Biochemist: The target is the BSD domain-containing protein from Candidatus Campbellbacteria.

Its sequence is: MKKQMTEIKIKNFLDDIKISHDAKDFWTRIAGKLSPEEIEAFIILKKENPQDLVRAIEILMRREKALLGKDTKTLKEIFEEEKNMFKDLI

The starting nanobody, numbered sequentially along its chain, is: QVQLQESGGGLVQAGGSLRLSCAASGHIEIINGIGWFRQAPGKEREFVGAIRLFLSVTSYADSVKDRFTISRDNAKNTVYLEMNNLKPEDTAVYYCAASDEVVFDPGDPEEYDYWGQGTQVTVSS

Folding the sequences together gives this model.
Amino acid sequence: MKKQMTEIKIKNFLDDIKISHDAKDFWTRIAGKLSPEEIEAFIILKKENPQDLVRAIEILMRREKALLGKDTKTLKEIFEEEKNMFKDLI
Amino acid sequence: QVQLQESGGGLVQAGGSLRLSCAASGHIEIINGIGWFRQAPGKEREFVGAIRLFLSVTSYADSVKDRFTISRDNAKNTVYLEMNNLKPEDTAVYYCAASDEVVFDPGDPEEYDYWGQGTQVTVSS
Repeated sequence: MKKQMTEIKIKNFLDDIKISHDAKDFWTRIAGKLSPEEIEAFIILKKENPQDLVRAIEILMRREKALLGKDTKTLKEIFEEEKNMFKDLI
Repeated sequence: QVQLQESGGGLVQAGGSLRLSCAASGHIEIINGIGWFRQAPGKEREFVGAIRLFLSVTSYADSVKDRFTISRDNAKNTVYLEMNNLKPEDTAVYYCAASDEVVFDPGDPEEYDYWGQGTQVTVSS
């Protein structure tokens, strides 16, 4: 029951956010698999800066695509981007 | 082709602290999360805690929550397990493990494809 309510709230999470159609589709696919700690992290990002939420979701999309395609060069680029992103937030 | 190396284990008195390190090498760009597991003699391997490298999201087993902290050093490609207020029950071989899944259950050892050799932690009374 609580899990079902959380999943419904997470599905609508991006309804008031300007983000690409592809990103909304990605979110719909992965949202049910997020841990409670990950859900809380995304909620905090949305509250503090919606642009950081957009960037976070798009990084995950690029990482998934690069992993599936075994694109080592792109994975290394994403790895460096994540360092810079976390550097500013930490 | 990811290699993990734990270090920092040893003998410590109850109430003491230790910091374990998990250094990653090889194709580290594929790693999405690092988990810590432990196995005491005669027991099954149990989840201790994990960090999702994306946003550095951490999770912990209830038995170690508030005593153990996971952190990372991106420059060294190393994840740490800081263990405080250690108890004899914490005595075990500690393993770090890595997952290349974008989303995974951090508490499930089958979600981790890469494992270190383990480091012994012994907590005396």

Structural biologist: However plausible they sound, all the structures and binding effects here are computed predictions, not measurements.

Biochemist: Is binding to the target diminished in the p.Glu29Leu variant?

Structural biologist: No, it is predicted to be undiminished. In the binder's CDR1, Glu29 lies against target Leu75 and Lys76 and hydrogen-bonds to target Arg63 through its backbone, an interaction that needs no particular side chain. Leucine keeps all this and reaches target Phe79, but binder Ile28 loses its contact with that ring. The starting design remains the running best.

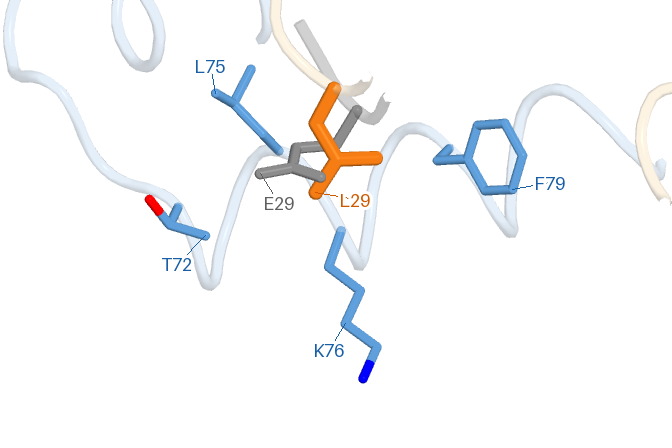
The p.Glu29Leu site, with the old side chain in gray, the new one in orange, and target Thr72, Leu75, Lys76 and Phe79 in blue. The close-ups each come from a single predicted structure, whose polar contacts are dashed; only those that persist from model to model count as bonds in the text.

Biochemist: What happens to binding if p.Ser59Asn is introduced?

Structural biologist: Predicted binding stays put. Ser59, in the binder's CDR2, rests against target Glu37, while asparagine hydrogen-bonds to target Ser35 and Glu37. Such bonds may gain little because they replace bonds to water. Serine stays.

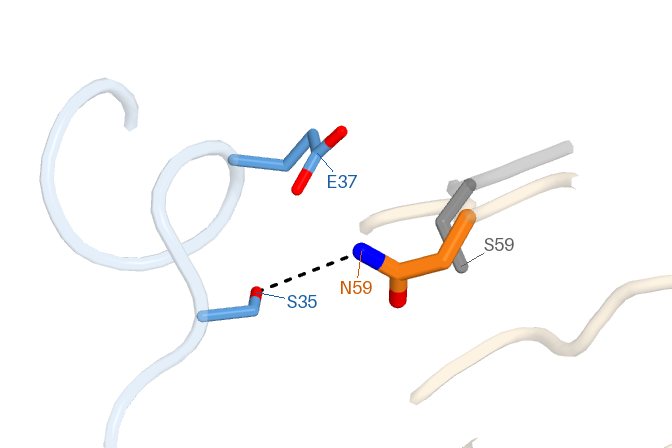
The p.Ser59Asn substitution beside target Ser35 and Glu37.

Biochemist: Could p.Asn32Ser/p.Ser56Gly give the binder a tighter hold on the target?

Structural biologist: Yes, a tighter hold is predicted. In CDR1, binder Ser32 keeps the asparagine's hydrogen bond to target Arg63 without pressing against that residue. In CDR2, binder Ser56 only grazes target Phe86, and glycine only grazes target Ile90. Next door, binder Leu55 shifts from target Leu45 to Phe42. Glycine's flexibility may let the loop settle differently, but neither substitution can be credited alone. Both enter the running best.

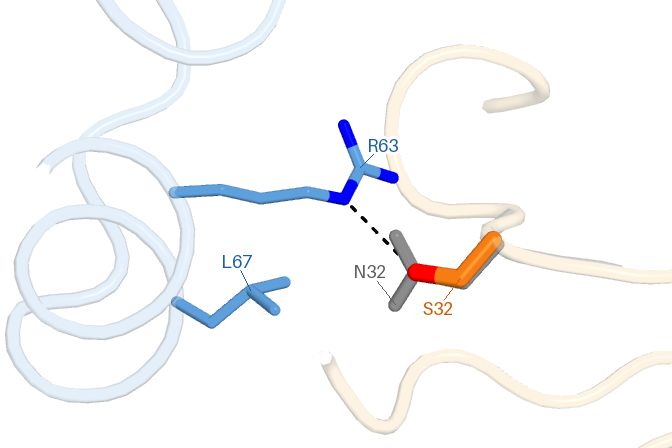
The p.Asn32Ser substitution with target Arg63 and Leu67.

Biochemist: Is p.Glu29Val a favourable change for binding?

Structural biologist: It is predicted to be neutral. Valine preserves the backbone hydrogen bond to target Arg63 and the contacts with target Leu75, Lys76 and Phe79. Elsewhere, binder His27 meets target Thr72, while binder Phe54 and Leu55 part from target Phe86 and Phe42, respectively. With glutamate, leucine and valine faring alike, the charge here seems dispensable. The binder keeps Glu29.

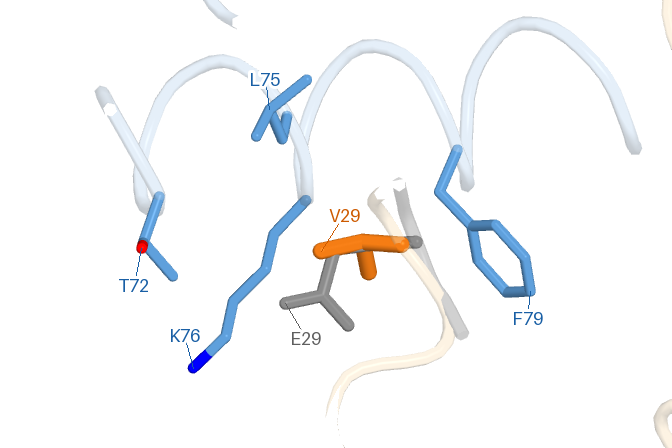
The p.Glu29Val site among target Thr72, Leu75, Lys76 and Phe79.

Biochemist: Is p.Ile28Met/p.Asp100Thr harmful or helpful to the complex?

Structural biologist: Neither; the computed effect is roughly neutral. Methionine in CDR1 leans on target Phe79 as isoleucine does, and threonine in CDR3 merely brushes target Leu67, like aspartate. Binder Leu55 regains target Leu45, but the substituted positions do much the same jobs as before. Neither substitution is kept.

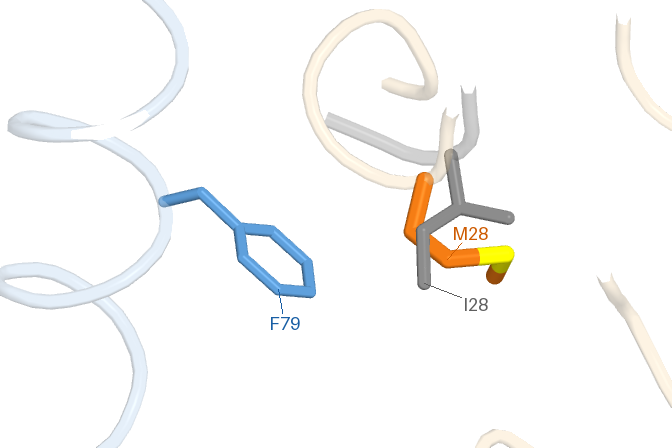
The p.Ile28Met substitution next to target Phe79.

Biochemist: Is the p.Phe54Leu variant worse at binding than the running best?

Structural biologist: No, it is predicted to be better. Binder Phe54, in CDR2, contacts target Ala56, Ile59, Leu60, Glu82 and Phe86. Leucine keeps only the aliphatic patch of Ala56, Ile59 and Leu60. Meanwhile, binder Leu55 gains target Leu45 and binder Arg72 gains target Phe86, although binder Ser32 loses its hydrogen bond to target Arg63. A smaller hydrophobic side chain may fit these helices more comfortably and let its neighbours settle. Leu54 joins the running best.

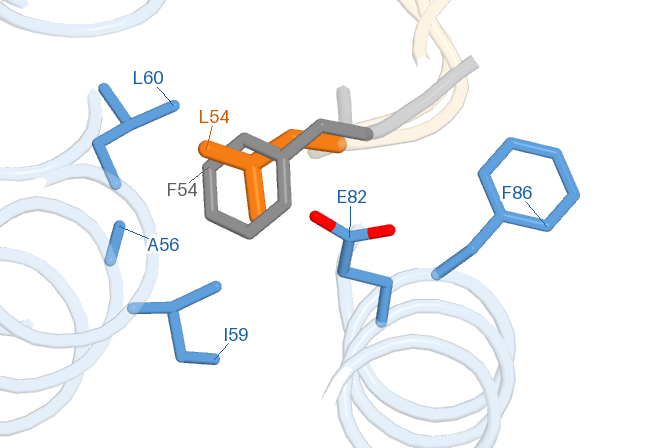
The p.Phe54Leu site with target Ala56, Ile59, Leu60, Glu82 and Phe86.

Biochemist: Is binding diminished in the p.Asp100Val variant?

Structural biologist: No, modelled binding is undiminished. Aspartate and valine at this CDR3 position both just skim target Leu67, so the added hydrophobic surface probably has little to bury itself against. The running best is unchanged.

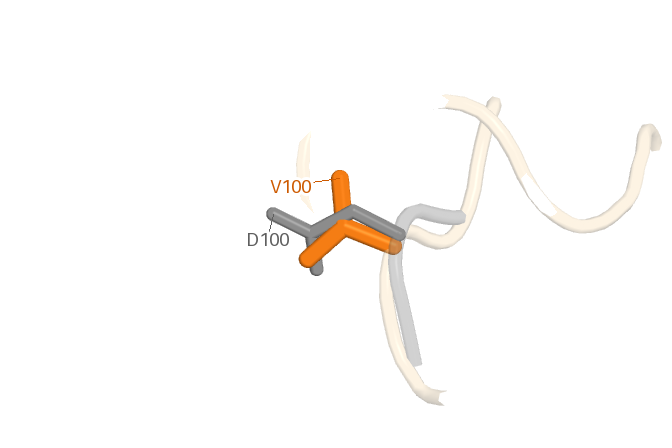
The p.Asp100Val site, with no target residue close enough to be drawn.

Biochemist: Suppose p.Val102Tyr is introduced. What happens to binding?

Structural biologist: Predicted binding decreases. Binder Val102, in CDR3, nestles against target Leu60, Arg63 and Glu64. Tyrosine hydrogen-bonds to Glu64 and reaches target Phe26 and Ile30, but abandons Leu60 and Arg63. Binder Leu54 and Leu55 also lose target Ala56 and Leu45, respectively. The ring seems too large for valine's place, and its new hydrogen bond apparently does not compensate. Valine stays.

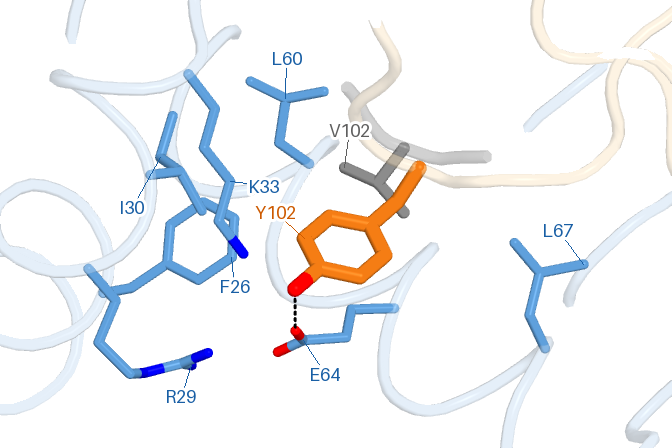
The p.Val102Tyr site amid target residues including Phe26, Ile30, Leu60 and Glu64.

Biochemist: Could p.Phe104Ser/p.Pro106Tyr give a tighter hold?

Structural biologist: No, the predicted hold stays similar. In the binder's CDR3, Phe104 has no consistent partner, and serine scarcely reaches target Lys33. Tyrosine makes fuller contact with target Ser35 than proline does. Binder Ser32 and Ser59 gain hydrogen bonds to target Arg63 and Glu37, respectively, but binder Leu54 loses target Ile59 and binder Arg72 loses target Phe86. The gains and losses may cancel, and the pair is not carried forward.

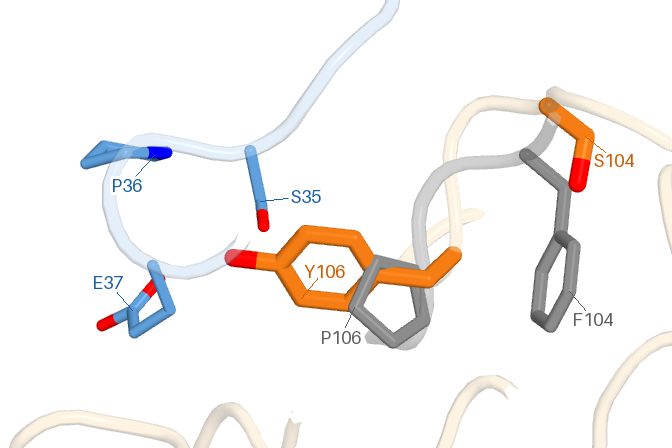
The p.Phe104Ser/p.Pro106Tyr substitutions with target Ser35, Pro36 and Glu37.

Biochemist: Would you call p.Val57Ala a favourable change?

Structural biologist: No, it is predicted to be unfavourable. Binder Val57, in CDR2, lies across target Glu37 and Glu38, whereas alanine reaches only Glu38. Binder Leu54 picks up target Phe86 and binder Leu55 picks up target Ala41, without rescuing the variant. Even glutamates offer nonpolar carbons, and alanine is probably too short to cover them. Valine is retained.

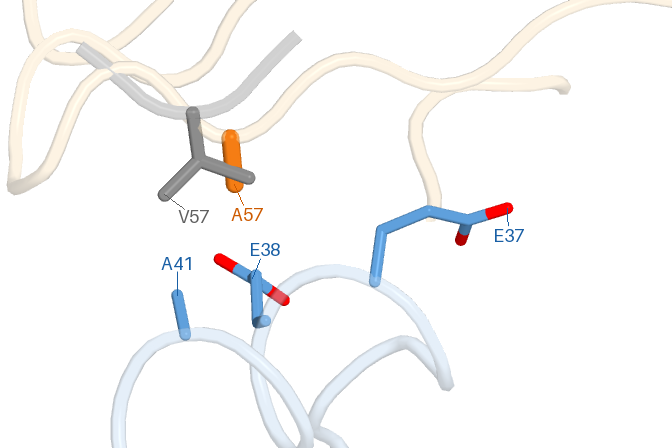
The p.Val57Ala substitution near target Glu37, Glu38 and Ala41.

Biochemist: Is p.Val103Glu harmful or helpful to the complex?

Structural biologist: Harmful, according to the prediction. Binder Val103, in CDR3, sits against target Ile30, Lys33 and Leu34. Glutamate keeps the first two and forms a salt bridge with Lys33, but loses Leu34 and brings its negative charge near target Glu64. That repulsion, plus the cost of stripping water from a carboxylate in a greasy spot, likely outweighs the salt bridge. The substitution is dropped.

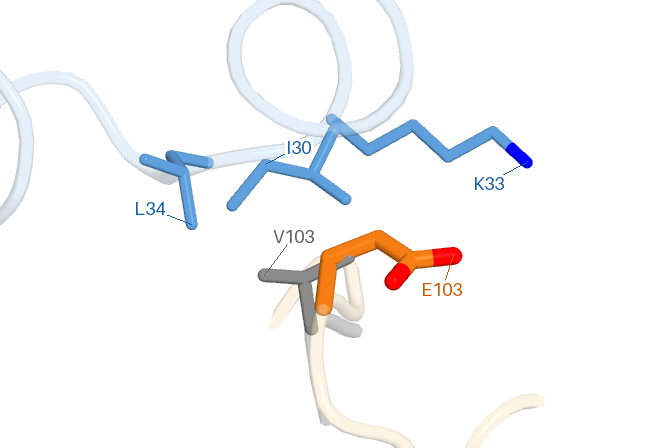
The p.Val103Glu site with target Ile30, Lys33 and Leu34.

Biochemist: Does the p.Arg52Tyr variant bind worse than the running best?

Structural biologist: No, they are predicted to be comparable. Binder Arg52, in CDR2, forms a salt bridge with target Glu38. Tyrosine gives up the charge pairing but still touches Glu38 and hydrogen-bonds to target Ser35. Binder Ser32 regains its bond to target Arg63, and binder Leu54 adds target Glu82 and Phe86 as binder Arg72 leaves Phe86. The salt bridge looks replaceable, though arginine stays.

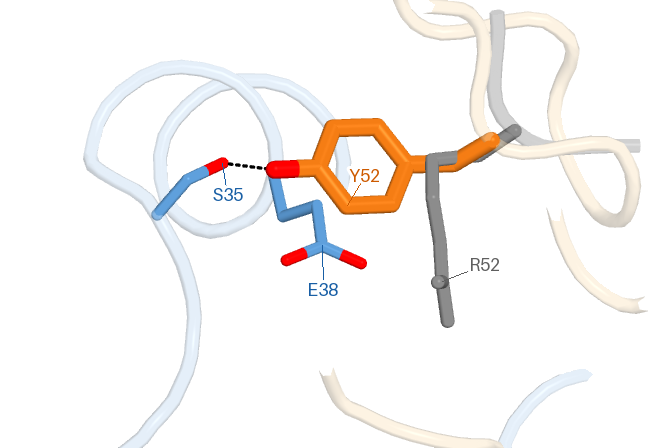
The p.Arg52Tyr substitution beside target Ser35 and Glu38.

Biochemist: Does p.Leu53Phe diminish binding to the target?

Structural biologist: No, predicted binding is enhanced. Binder Leu53, in CDR2, makes only glancing contact with target Phe79, Glu82 and Phe86. Phenylalanine settles against Phe79, plausibly because its larger, flat surface suits an aromatic partner. Binder Arg52 fits less snugly against target Glu38 while keeping its salt bridge, and binder Arg72 loses target Phe86. Phe53 becomes part of the running best.

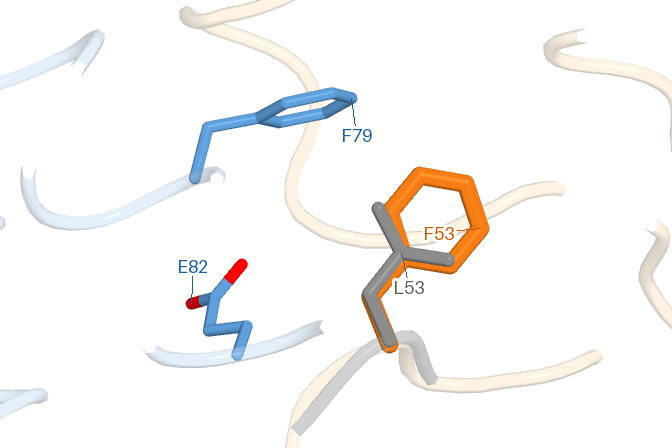
The p.Leu53Phe site with target Phe79 and Glu82.

Biochemist: What happens to binding with p.Phe104Ser on its own?

Structural biologist: Computed binding stays level. Either side chain sits at the fringe of target Lys33 and Glu38, so this CDR3 ring appears to contribute little to the interface. The binder keeps Phe104.

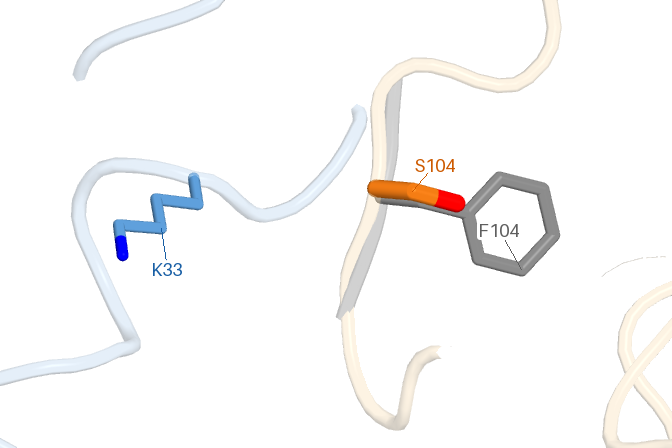
The p.Phe104Ser substitution near target Lys33.

Biochemist: Could p.Asp100Val tighten the hold now that the binder carries Phe53?

Structural biologist: No, the modelled hold is again similar. Both residues remain at the edge of target Leu67. Binder Phe53 loses its contact with target Phe79 at no evident cost, which cautions against explaining the benefit of Phe53 by that contact alone. Aspartate stays.

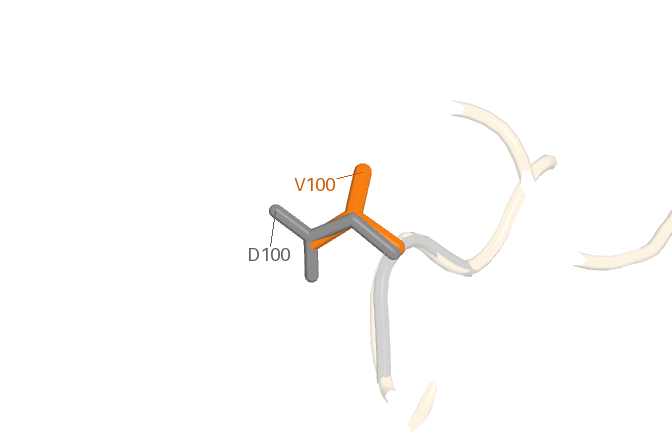
The p.Asp100Val substitution, with no target residue near enough to show.

Biochemist: Is p.Val57Leu favourable for binding?

Structural biologist: No, the prediction is unfavourable. Leucine keeps target Glu38 and extends to target Ala41 and Phe42, but lets go of target Glu37. Binder Ser59, Val102 and Val103 lose close contact with target Glu37, Arg63 and Lys33, respectively. New interactions, including a salt bridge from binder Lys65 to target Glu37, do not make up the difference. Since alanine and leucine both lose Glu37 and both fare worse, valine's size and branching seem to suit this site, and it stays.

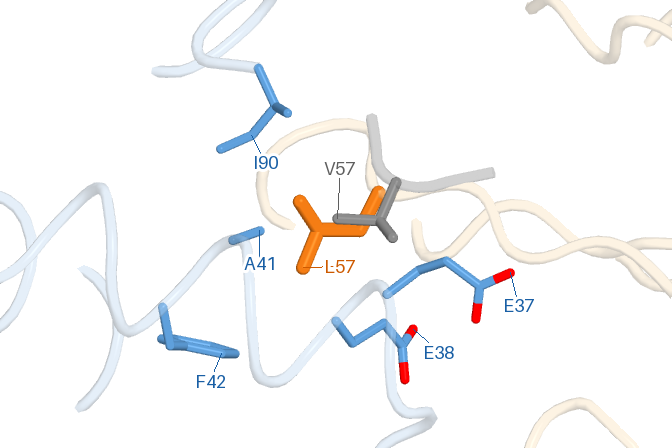
The p.Val57Leu site among target Glu37, Glu38, Ala41, Phe42 and Ile90.

Biochemist: Is p.Ile30Asp harmful or helpful?

Structural biologist: Neither; it is predicted to be roughly neutral. Binder Ile30, in CDR1, makes a backbone hydrogen bond to target Arg63. Aspartate lacks that bond and only brushes target Arg63, Leu67 and Leu75. The contacts do not explain why the loss costs so little. Isoleucine is kept.

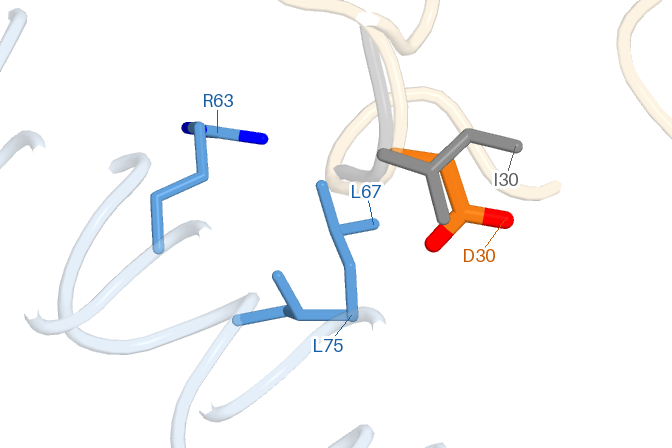
The p.Ile30Asp substitution with target Arg63, Leu67 and Leu75.

Biochemist: Which design comes out best overall?

Structural biologist: The one carrying p.Asn32Ser/p.Leu53Phe/p.Phe54Leu/p.Ser56Gly. It is predicted to bind far better than the starting nanobody, with moderate confidence in the modelled interface.

Its sequence is: QVQLQESGGGLVQAGGSLRLSCAASGHIEIISGIGWFRQAPGKEREFVGAIRFLLGVTSYADSVKDRFTISRDNAKNTVYLEMNNLKPEDTAVYYCAASDEVVFDPGDPEEYDYWGQGTQVTVSS

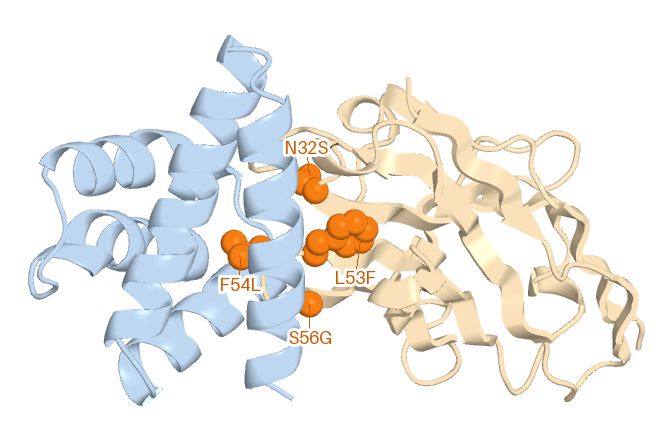
The whole final complex, with the target in pale blue, the binder in pale orange, and side chains that differ from the start as orange spheres.

Biochemist: So what does this target want from a binder?

Structural biologist: The predictions favour hydrophobic side chains of well-matched size against its helices. In the binder's CDR2, that means an aromatic ring at 53 beside target Phe79, and leucine rather than phenylalanine at 54 against target Ala56, Ile59 and Leu60. Binder Leu55, never itself varied, covers target Phe42, Leu45, Met85 and Leu89. Binder Ser32 and Gly56 are supported only as a pair.

Compact valines are favoured at binder position 57, against target Glu37 and Glu38; at 102, against target Leu60, Arg63 and Glu64; and at 103, against target Ile30, Lys33 and Leu34.

Around these, the CDR1 backbone hydrogen-bonds to target Arg63, binder Arg52 pairs with target Glu38, and binder Ser59 bonds to target Glu37. This part of the interface looks more forgiving: the alternatives at binder positions 28, 29, 30, 52, 59, 100, 104 and 106 leave predicted binding much the same.

The predictions argue against shrinking or lengthening binder Val57, placing a bulky ring at 102, or putting a negative charge at 103. Here, a new hydrogen bond or salt bridge does not appear to repay the loss of a close nonpolar fit.